The surface this antibody Fv covers is a patch of loops and adjoining strands on a blue (type 1) copper domain-containing protein from Ramlibacter. Every structure and binding outcome here is a computed prediction rather than a measurement.

Target sequence: MSPLRAAAAVAAALPLLAAAATHTVTIENMKFQPEALQVKKGDQVIWLNKDLVPHTATAAGKFDSGAIASGKSWRWTAKSAGTVAYVCTYHPGMKGSVTVK

Starting binder: VH: QVQLVQSGAEVKKPGASVKVSCKASGYTFTDYGIHWVRQAPGQGLEWIGYINADPGYTYYNQKFKNRVTMTRDTSTSTAYMELSRLRSEDTAVYYCARFNVNIGYYALALDIWGQGTTLTVSS VL: DIQMTQSPSSLSASVGDRVTITCKASQSVSYGSFNGLNWYQQKPGKAPKLLIYAASRLQSGVPSRFSGSGSGTDFTLTISPVQAEDFATYYCQQVYGRTITFGAGTKLELK

Co-folded model of the target and the binder:
């Protein structure tokens, strides 16, 4: 008969888990709302176009939504820390920023 | 052939509701939106609101916001407008019209119109 | 909301005339080369018909005697030469942001 072995349980402390968040920028009346957005690395950003005219969210070399038609949206994942300025390429003066921490 | 065919004329009493249908054919319904526009006798055109076919977001003229509901059924390519708490001032011809948001920036117009639905509101 | 002012409210013309209808927006409906201004024709008992979009672009099937011009706040529709079938009411309409607005209309009548 084999002797019973006592199993030692090692309780490992689980690290605090941070869930990725989703942020919405509404495009309404020719403006990005909020104009300046702060997010954490790994978060997602959705641009929702509430105007009748198409818009883009475009940051050269970083991201480009292409046309976001009326009532449509575009999703982007924040991967790199830093501040990204962006514009609508159809409408000069429509600008926003996303700061990734 | 691209067309919008609306439901028939309606006669209603004040306080009632009406639901007008607009059946699309000859194009991919989910690529477009529908505007609703009315015209009272002897008057100009008045915008009521907009619905896109996909995903069904709506935008209403504030004048109608508390009394109008726009819906659509993508399986039948049909848009609907419901107007509640009717008054005699709602007597008009109601049009649906197609709005193209997918051809590019310059095609933002009401390019195809339904035949109109006459609503008469009287006691 | 953007208000659209059409003038004149009515005018009389003969076949062969050149007519001009104006539309003024309460604020600019232009961004760069985009002009959010359309023109429609409506005959009695009929639905409106698109003539001109983006201020100056002719809709397919519309005769070249119709033309549009303008930018910012000031727009014109020109019919030259007027034909018998052109006697109707004309509407301008803006599309710029979240809403659309029509002008009050211009009735073109046979002199």
């Amino acid at each position: 008969m084999s002797p019973l072995r006592a199993a030692a349980a090692v309780a490992a402390a689980l690290p605090l888990l941070a869930a990725a968040a989703t942020h919405t920028v509404t495009i309404e009346n020719m403006k990005f709302q909020p104009e300046a957005l702060q997010v954490k690395k790994g978060d997602q950003v959705i641009w929702l176009n509430k105007d009748l005219v198409p818009h883009t969210a475009t940051a050269a070399g970083k991201f480009d939504s292409g046309a976001i038609a009326s009532g449509k949206s575009w999703r982007w994942t924040a991967k790199s820390a830093g501040t990204v300025a962006y514009v609508c390429t159809y409408h000069p003066g429509m600008k926003g920023s996303v700061t990734v921490k | 052939q691209v067309q919008l065919v609306q439901s028939g004329a309606e006669v209603k009493k004040p306080g009632a509701s009406v639901k007008v249908s607009c059946k699309a054919s000859g194009y991919t319904f989910t690529d477009y939106g529908i505007h609703w526009v009315r015209q009272a006798p002897g008057q100009g055109l008045e915008w009521i609101g907009y619905i896109n076919a996909d995903p069904g977001y709506t935008y209403y003229n504030q004048k109608f916001k508390n009394r109008v509901t726009m819906t659509r059924d993508t399986s039948t390519s049909t848009a609907y407008m419901e107007l509640s708490r009717l008054r005699s001032e709602d007597t008009a011809v109601y049009y649906c019209a197609r709005f193209n948001v997918n051809i590019g920036y310059y095609a933002l117009a009401l390019d195809i119109w339904g035949q109109g639905t006459t609503l008469t509101v009287s006691s | 909301d953007i208000q659209m002012t059409q003038s004149p409210s009515s005018l009389s013309a003969s076949v062969g005339d050149r007519v001009t209808i104006t539309c003024k927006a309460s604020q600019s409906v232009s961004y760069g080369s985009f002009n959010g201004l359309n023109w429609y024709q409506q005959k009695p008992g009929k639905a409106p018909k698109l003539l001109i979009y983006a201020a100056s672009r002719l809709q397919s099937g519309v005769p070249s005697r119709f033309s549009g011009s303008g930018s910012g706040t000031d727009f014109t529709l020109t019919i030259s030469p007027v034909q018998a079938e052109d006697f109707a009411t004309y509407y301008c309409q803006q599309v710029y942001g979240r809403t659309i607005t029509f002008g009050a209309g211009t009735k073109l009548e046979l002199k």

Numbering runs sequentially along each chain. Binder residues are marked heavy or light, and unmarked residues belong to the target. At the start, heavy H35, heavy Y50, heavy F99 and light V95 surround the target's L52. Each trial edits the baseline, the best design so far, which stays unchanged unless a trial beats it.

Q: Heavy Y105 rests on Y90, and light G97 makes a backbone hydrogen bond with L52. With heavy Y105→T + light G97→W, would the binder hold on more firmly?

A: No, less firmly, by prediction. No reliable pose emerges, so contacts cannot explain the decline, and neither edit can be blamed alone.

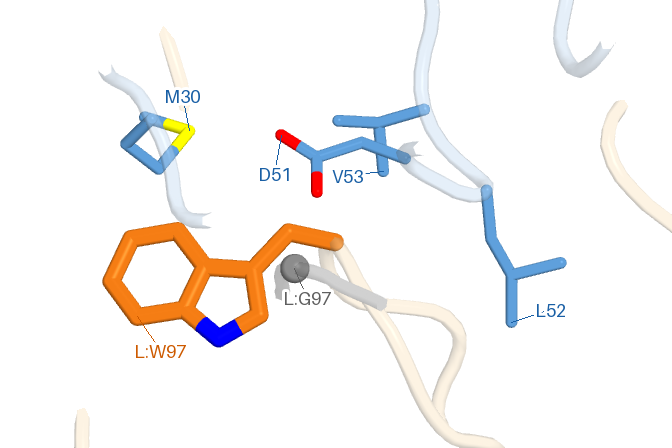
Light G97→W near M30, D51, L52 and V53, with the old side chain gray, the new one orange and target residues blue. Each close-up shows one of several predicted models, with close polar atoms joined by dashes; a bond that most other predictions lack is treated as absent in the text.

Q: Light Y31 lies against M30 and H91. Should I expect light Y31→L to boost binding?

A: No, expect a decline. The leucine keeps M30 and trades H91 for M94. Other aromatic residues pick up Y90 and H91, but heavy D54 loses its backbone hydrogen bond to K72. A flat ring may suit this spot better than a branched chain.

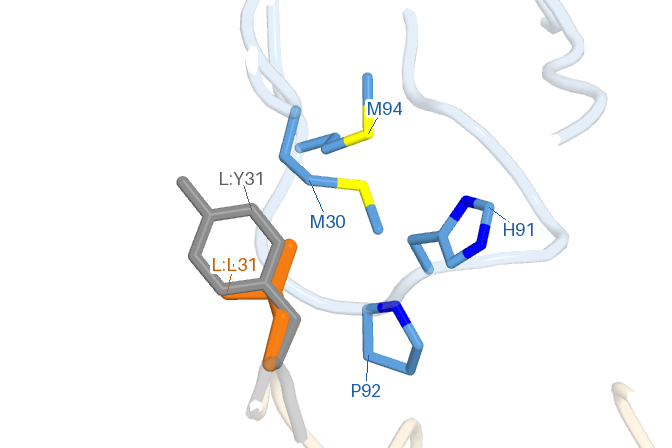
Light Y31→L near M30, H91 and M94, with the old binder laid onto the new pose.

Q: Heavy H35 touches L52. Would heavy H35→Y make binding worse or better?

A: Far worse, in the prediction. The binder has no dependable pose to inspect, though the larger ring plausibly crowds the space around L52.

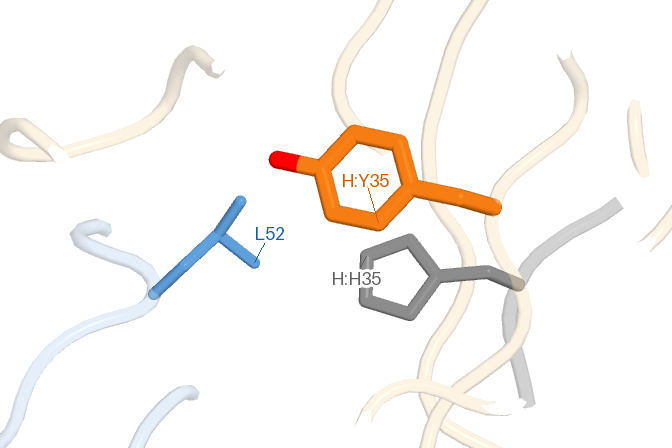
Heavy H35→Y beside L52.

Q: Heavy Y59 has no consistent contact, while heavy L108 meets V53 and P54. Heavy Y59→W + heavy L108→Y: gain, loss, or wash?

A: A predicted loss. The tryptophan hydrogen-bonds to the K50 backbone and touches K50, L52, S70 and G71, while the new tyrosine keeps V53 and P54 and adds L52. These extra contacts do not explain the loss, and the two edits cannot be separated.

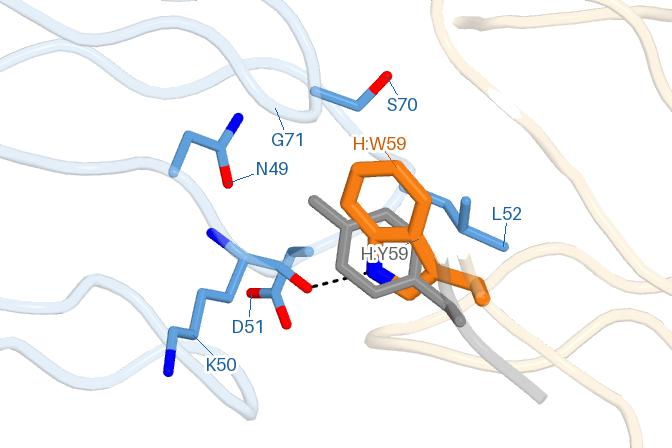
Heavy Y59→W near K50, L52, S70 and G71.

Q: Heavy P55 grazes G71 and K72. Would heavy P55→L give the binder a firmer hold?

A: Yes, a firmer one is predicted, and the edit enters the baseline. The leucine only brushes L48 and G71, but heavy Y59 now lies against E28 and hydrogen-bonds to it and to the K50 backbone. Heavy N52 loses its bond to S70, and heavy D54 its hydrogen bond and salt bridge with K72. Removing proline's constraint may let CDR-H2 settle into a more favorable position.

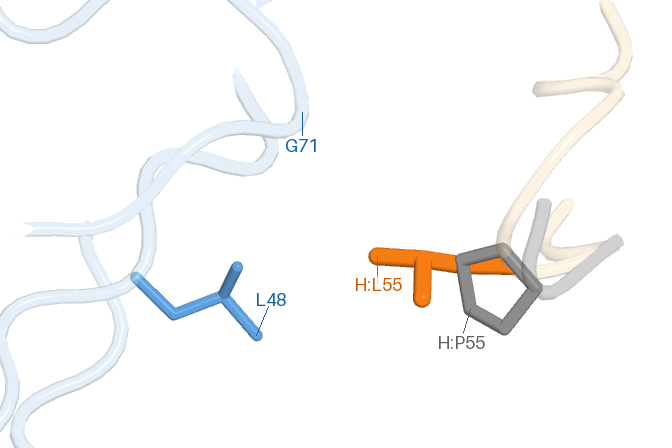
Heavy P55→L near L48 and G71, with the old binder laid onto the new pose.

Q: Light G97, in CDR-L3, bonds backbone to backbone with L52. Should I expect a boost from light G97→A?

A: No, expect about the same binding, so glycine stays. Alanine preserves the bond and reaches N29 and M30, but a methyl group probably buries too little surface to matter.

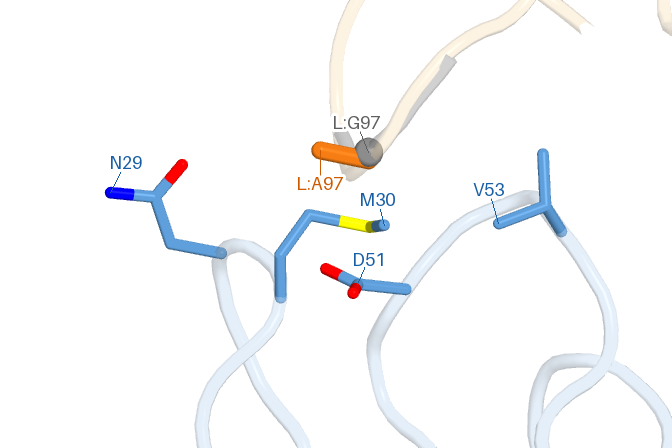
Light G97→A near N29, M30, D51 and V53.

Q: Heavy Y50 presses against L52. Hypothetically, would heavy Y50→V make binding worse or better?

A: Far worse, as modelled. Valine makes no lasting target contact, and heavy Y59 loses its hydrogen bonds to E28 and K50, despite added light-chain contacts. The short side chain seems unable to wall in L52 or support the neighboring bonds.

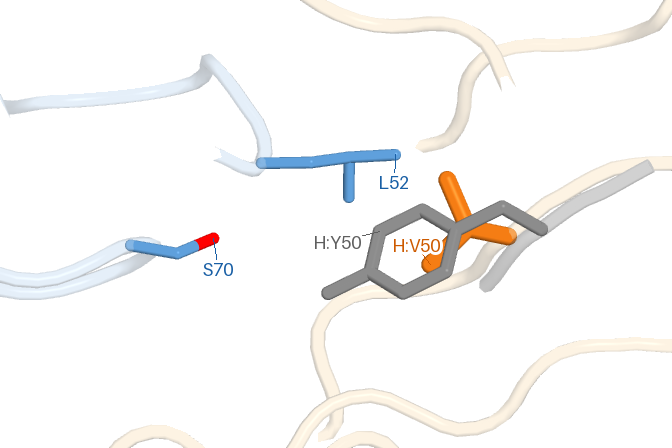
Heavy Y50→V near L52 and S70.

Q: Heavy V101 contacts S70, and light Y96 contacts M30. Quick check on heavy V101→T + light Y96→H: gain, loss, or wash?

A: A computed gain, and both edits join the baseline. The threonine just skims S70, while the histidine stays on M30. Both are more polar than before, which might suit partly exposed sites, but the contacts offer no clear reason and neither edit earns the credit alone.

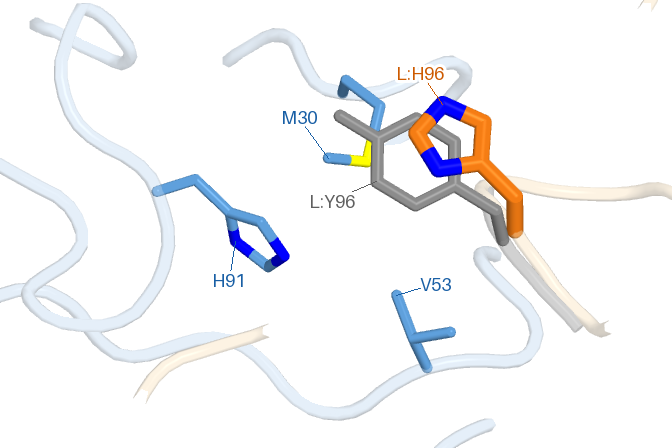
Light Y96→H near M30, V53 and H91.

Q: Heavy Y59 touches and hydrogen-bonds to E28 and K50, while light T99 brushes L52. With heavy Y59→R + light T99→L, would the binder hold more firmly?

A: No, its predicted hold is weaker. The arginine forms a salt bridge with E28 but puts positive charge beside K50, and the leucine still only grazes L52. Repulsion may outweigh the salt bridge, although the paired edit leaves this uncertain.

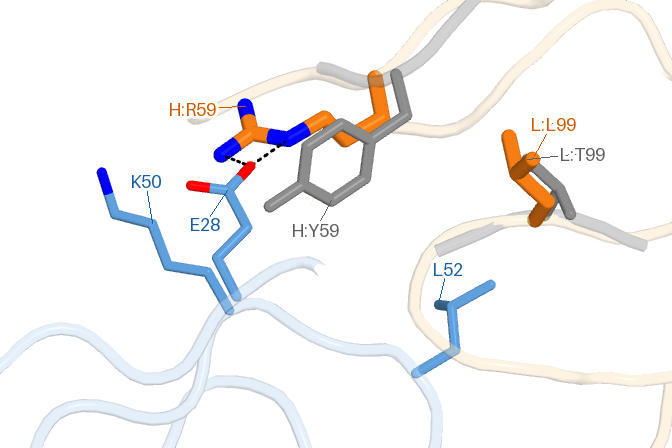
Heavy Y59→R + light T99→L near E28, K50 and L52.

Q: Heavy Y106, in CDR-H3, has no regular partner on the target. Is heavy Y106→F likely to boost binding?

A: No, expect essentially no change, and the baseline stands. Phenylalanine reaches P54, but neither that contact nor the missing hydroxyl appears to matter much.

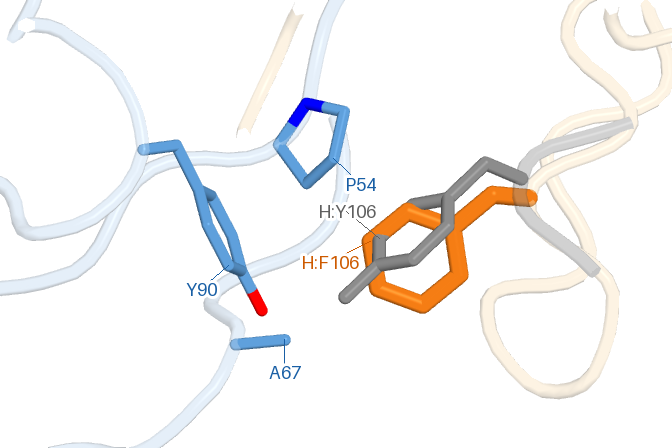
Heavy Y106→F near P54, A67 and Y90.

Q: Heavy Y50 still sits against L52. Would heavy Y50→L leave binding worse or better?

A: Worse, by prediction. Leucine keeps the L52 contact, but heavy Y59 loses its bond to the K50 backbone and heavy L108 leaves P54. Longer reach may explain why leucine costs less than valine, while the tyrosine ring seems to support its surroundings better than either.

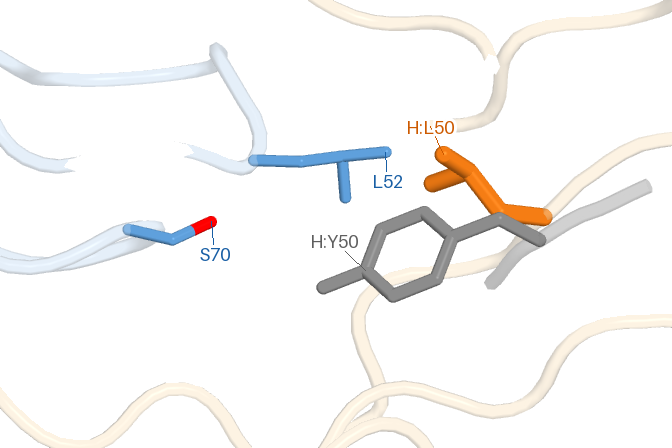
Heavy Y50→L near L52 and S70.

Q: Light G97 holds L52 through its backbone. Light G97→F: gain, loss, or wash?

A: A predicted gain, carried into the baseline. Phenylalanine retains the bond and lies against M30 and D51. Heavy I103 gains A67, and light F34 gains P54 and A67, although light G32 loses a backbone bond with Y90 and light R98 its salt bridge with E28. The ring probably fills space that alanine cannot.

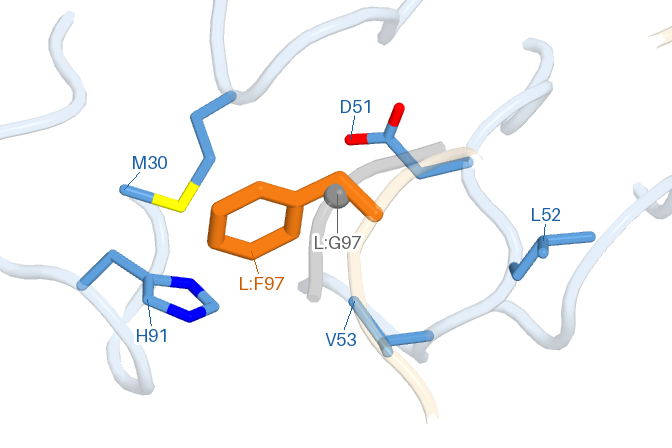
Light G97→F near M30, D51, L52, V53 and H91.

Q: Light F97 now covers M30 and D51 and bonds to L52. Would light F97→M make the hold firmer?

A: No, it is modelled as about equally firm, so phenylalanine stays. Methionine keeps those contacts and adds V53 and H91, while heavy H35 leaves L52 and light F34 leaves P54 and A67. The gains and losses may cancel.

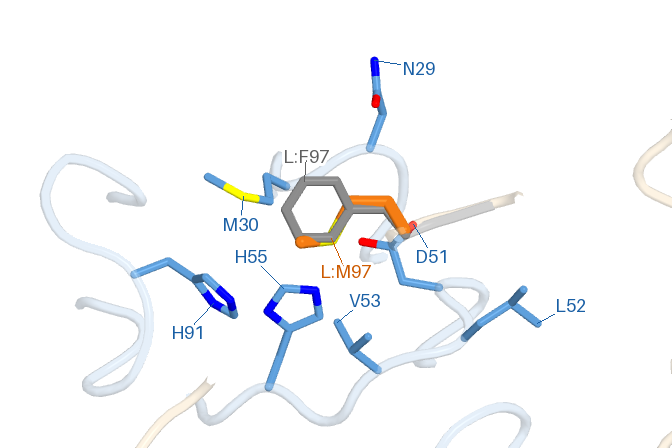
Light F97→M near M30, D51, L52, V53 and H91.

Q: Heavy N52 makes only glancing contact with G71. Should I expect heavy N52→Y to boost binding?

A: No, expect a large decline. The tyrosine rests on G71 and hydrogen-bonds to K72, heavy Y50 bonds to the K50 backbone, and light R98 regains its salt bridge. However, heavy Y59 loses its bonds to E28 and K50, suggesting that the added bulk displaces a more valuable arrangement.

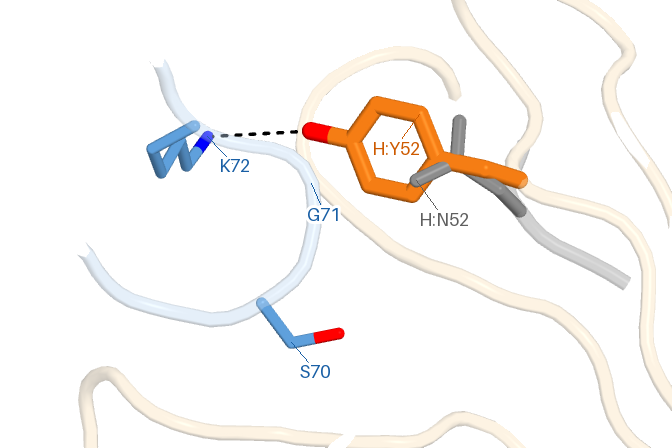
Heavy N52→Y near S70, G71 and K72.

Q: In the current baseline, heavy T101 lies against S70. Would heavy T101→S make binding worse or better?

A: Neither, as computed, and threonine stays. Serine just skims A69 and S70, while light F97 picks up H91. The threonine methyl apparently contributes little.

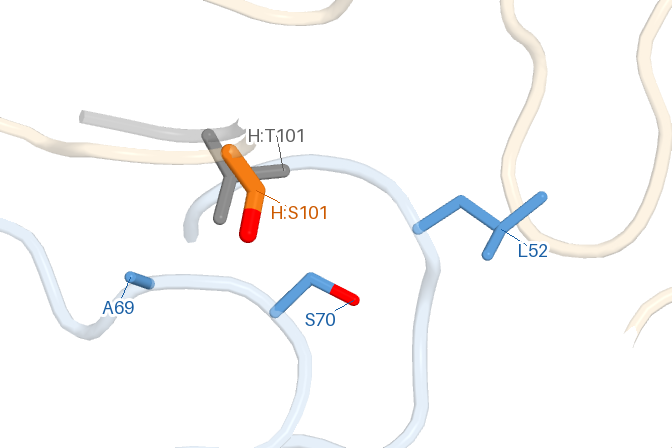
Heavy T101→S near L52, A69 and S70.

The best design carries heavy P55→L + heavy V101→T + light Y96→H + light G97→F. It is predicted to bind far better than the start, with a confidently modelled interface.

Final binder: VH: QVQLVQSGAEVKKPGASVKVSCKASGYTFTDYGIHWVRQAPGQGLEWIGYINADLGYTYYNQKFKNRVTMTRDTSTSTAYMELSRLRSEDTAVYYCARFNTNIGYYALALDIWGQGTTLTVSS VL: DIQMTQSPSSLSASVGDRVTITCKASQSVSYGSFNGLNWYQQKPGKAPKLLIYAASRLQSGVPSRFSGSGSGTDFTLTISPVQAEDFATYYCQQVHFRTITFGAGTKLELK

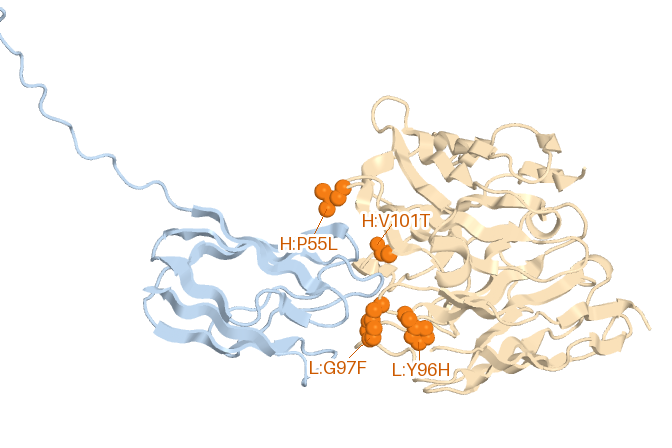
The whole final complex, with the target pale blue, the binder pale orange and side chains that differ from the start as orange spheres.

The predictions favor a binder that encloses L52 with heavy H35, heavy Y50, heavy F99 and light V95. Light position 97 does best with phenylalanine or methionine, hydrophobic side chains that cover M30 and D51 while the backbone bonds to L52. Heavy L108, light Y31 and light F34 supply nonpolar and aromatic surface over the V53 and P54 patch. On the polar side, the predictions favor neutral, hydrogen-bonding heavy Y59 beside E28 and K50, with leucine rather than proline at heavy position 55.

They disfavor tyrosine's bulk at heavy positions 35 and 52, branched aliphatic replacements for heavy Y50 or light Y31, and possibly positive charge beside K50. Extra contacts alone do not ensure better predicted binding, especially when they cost heavy Y59 its hydrogen bonds.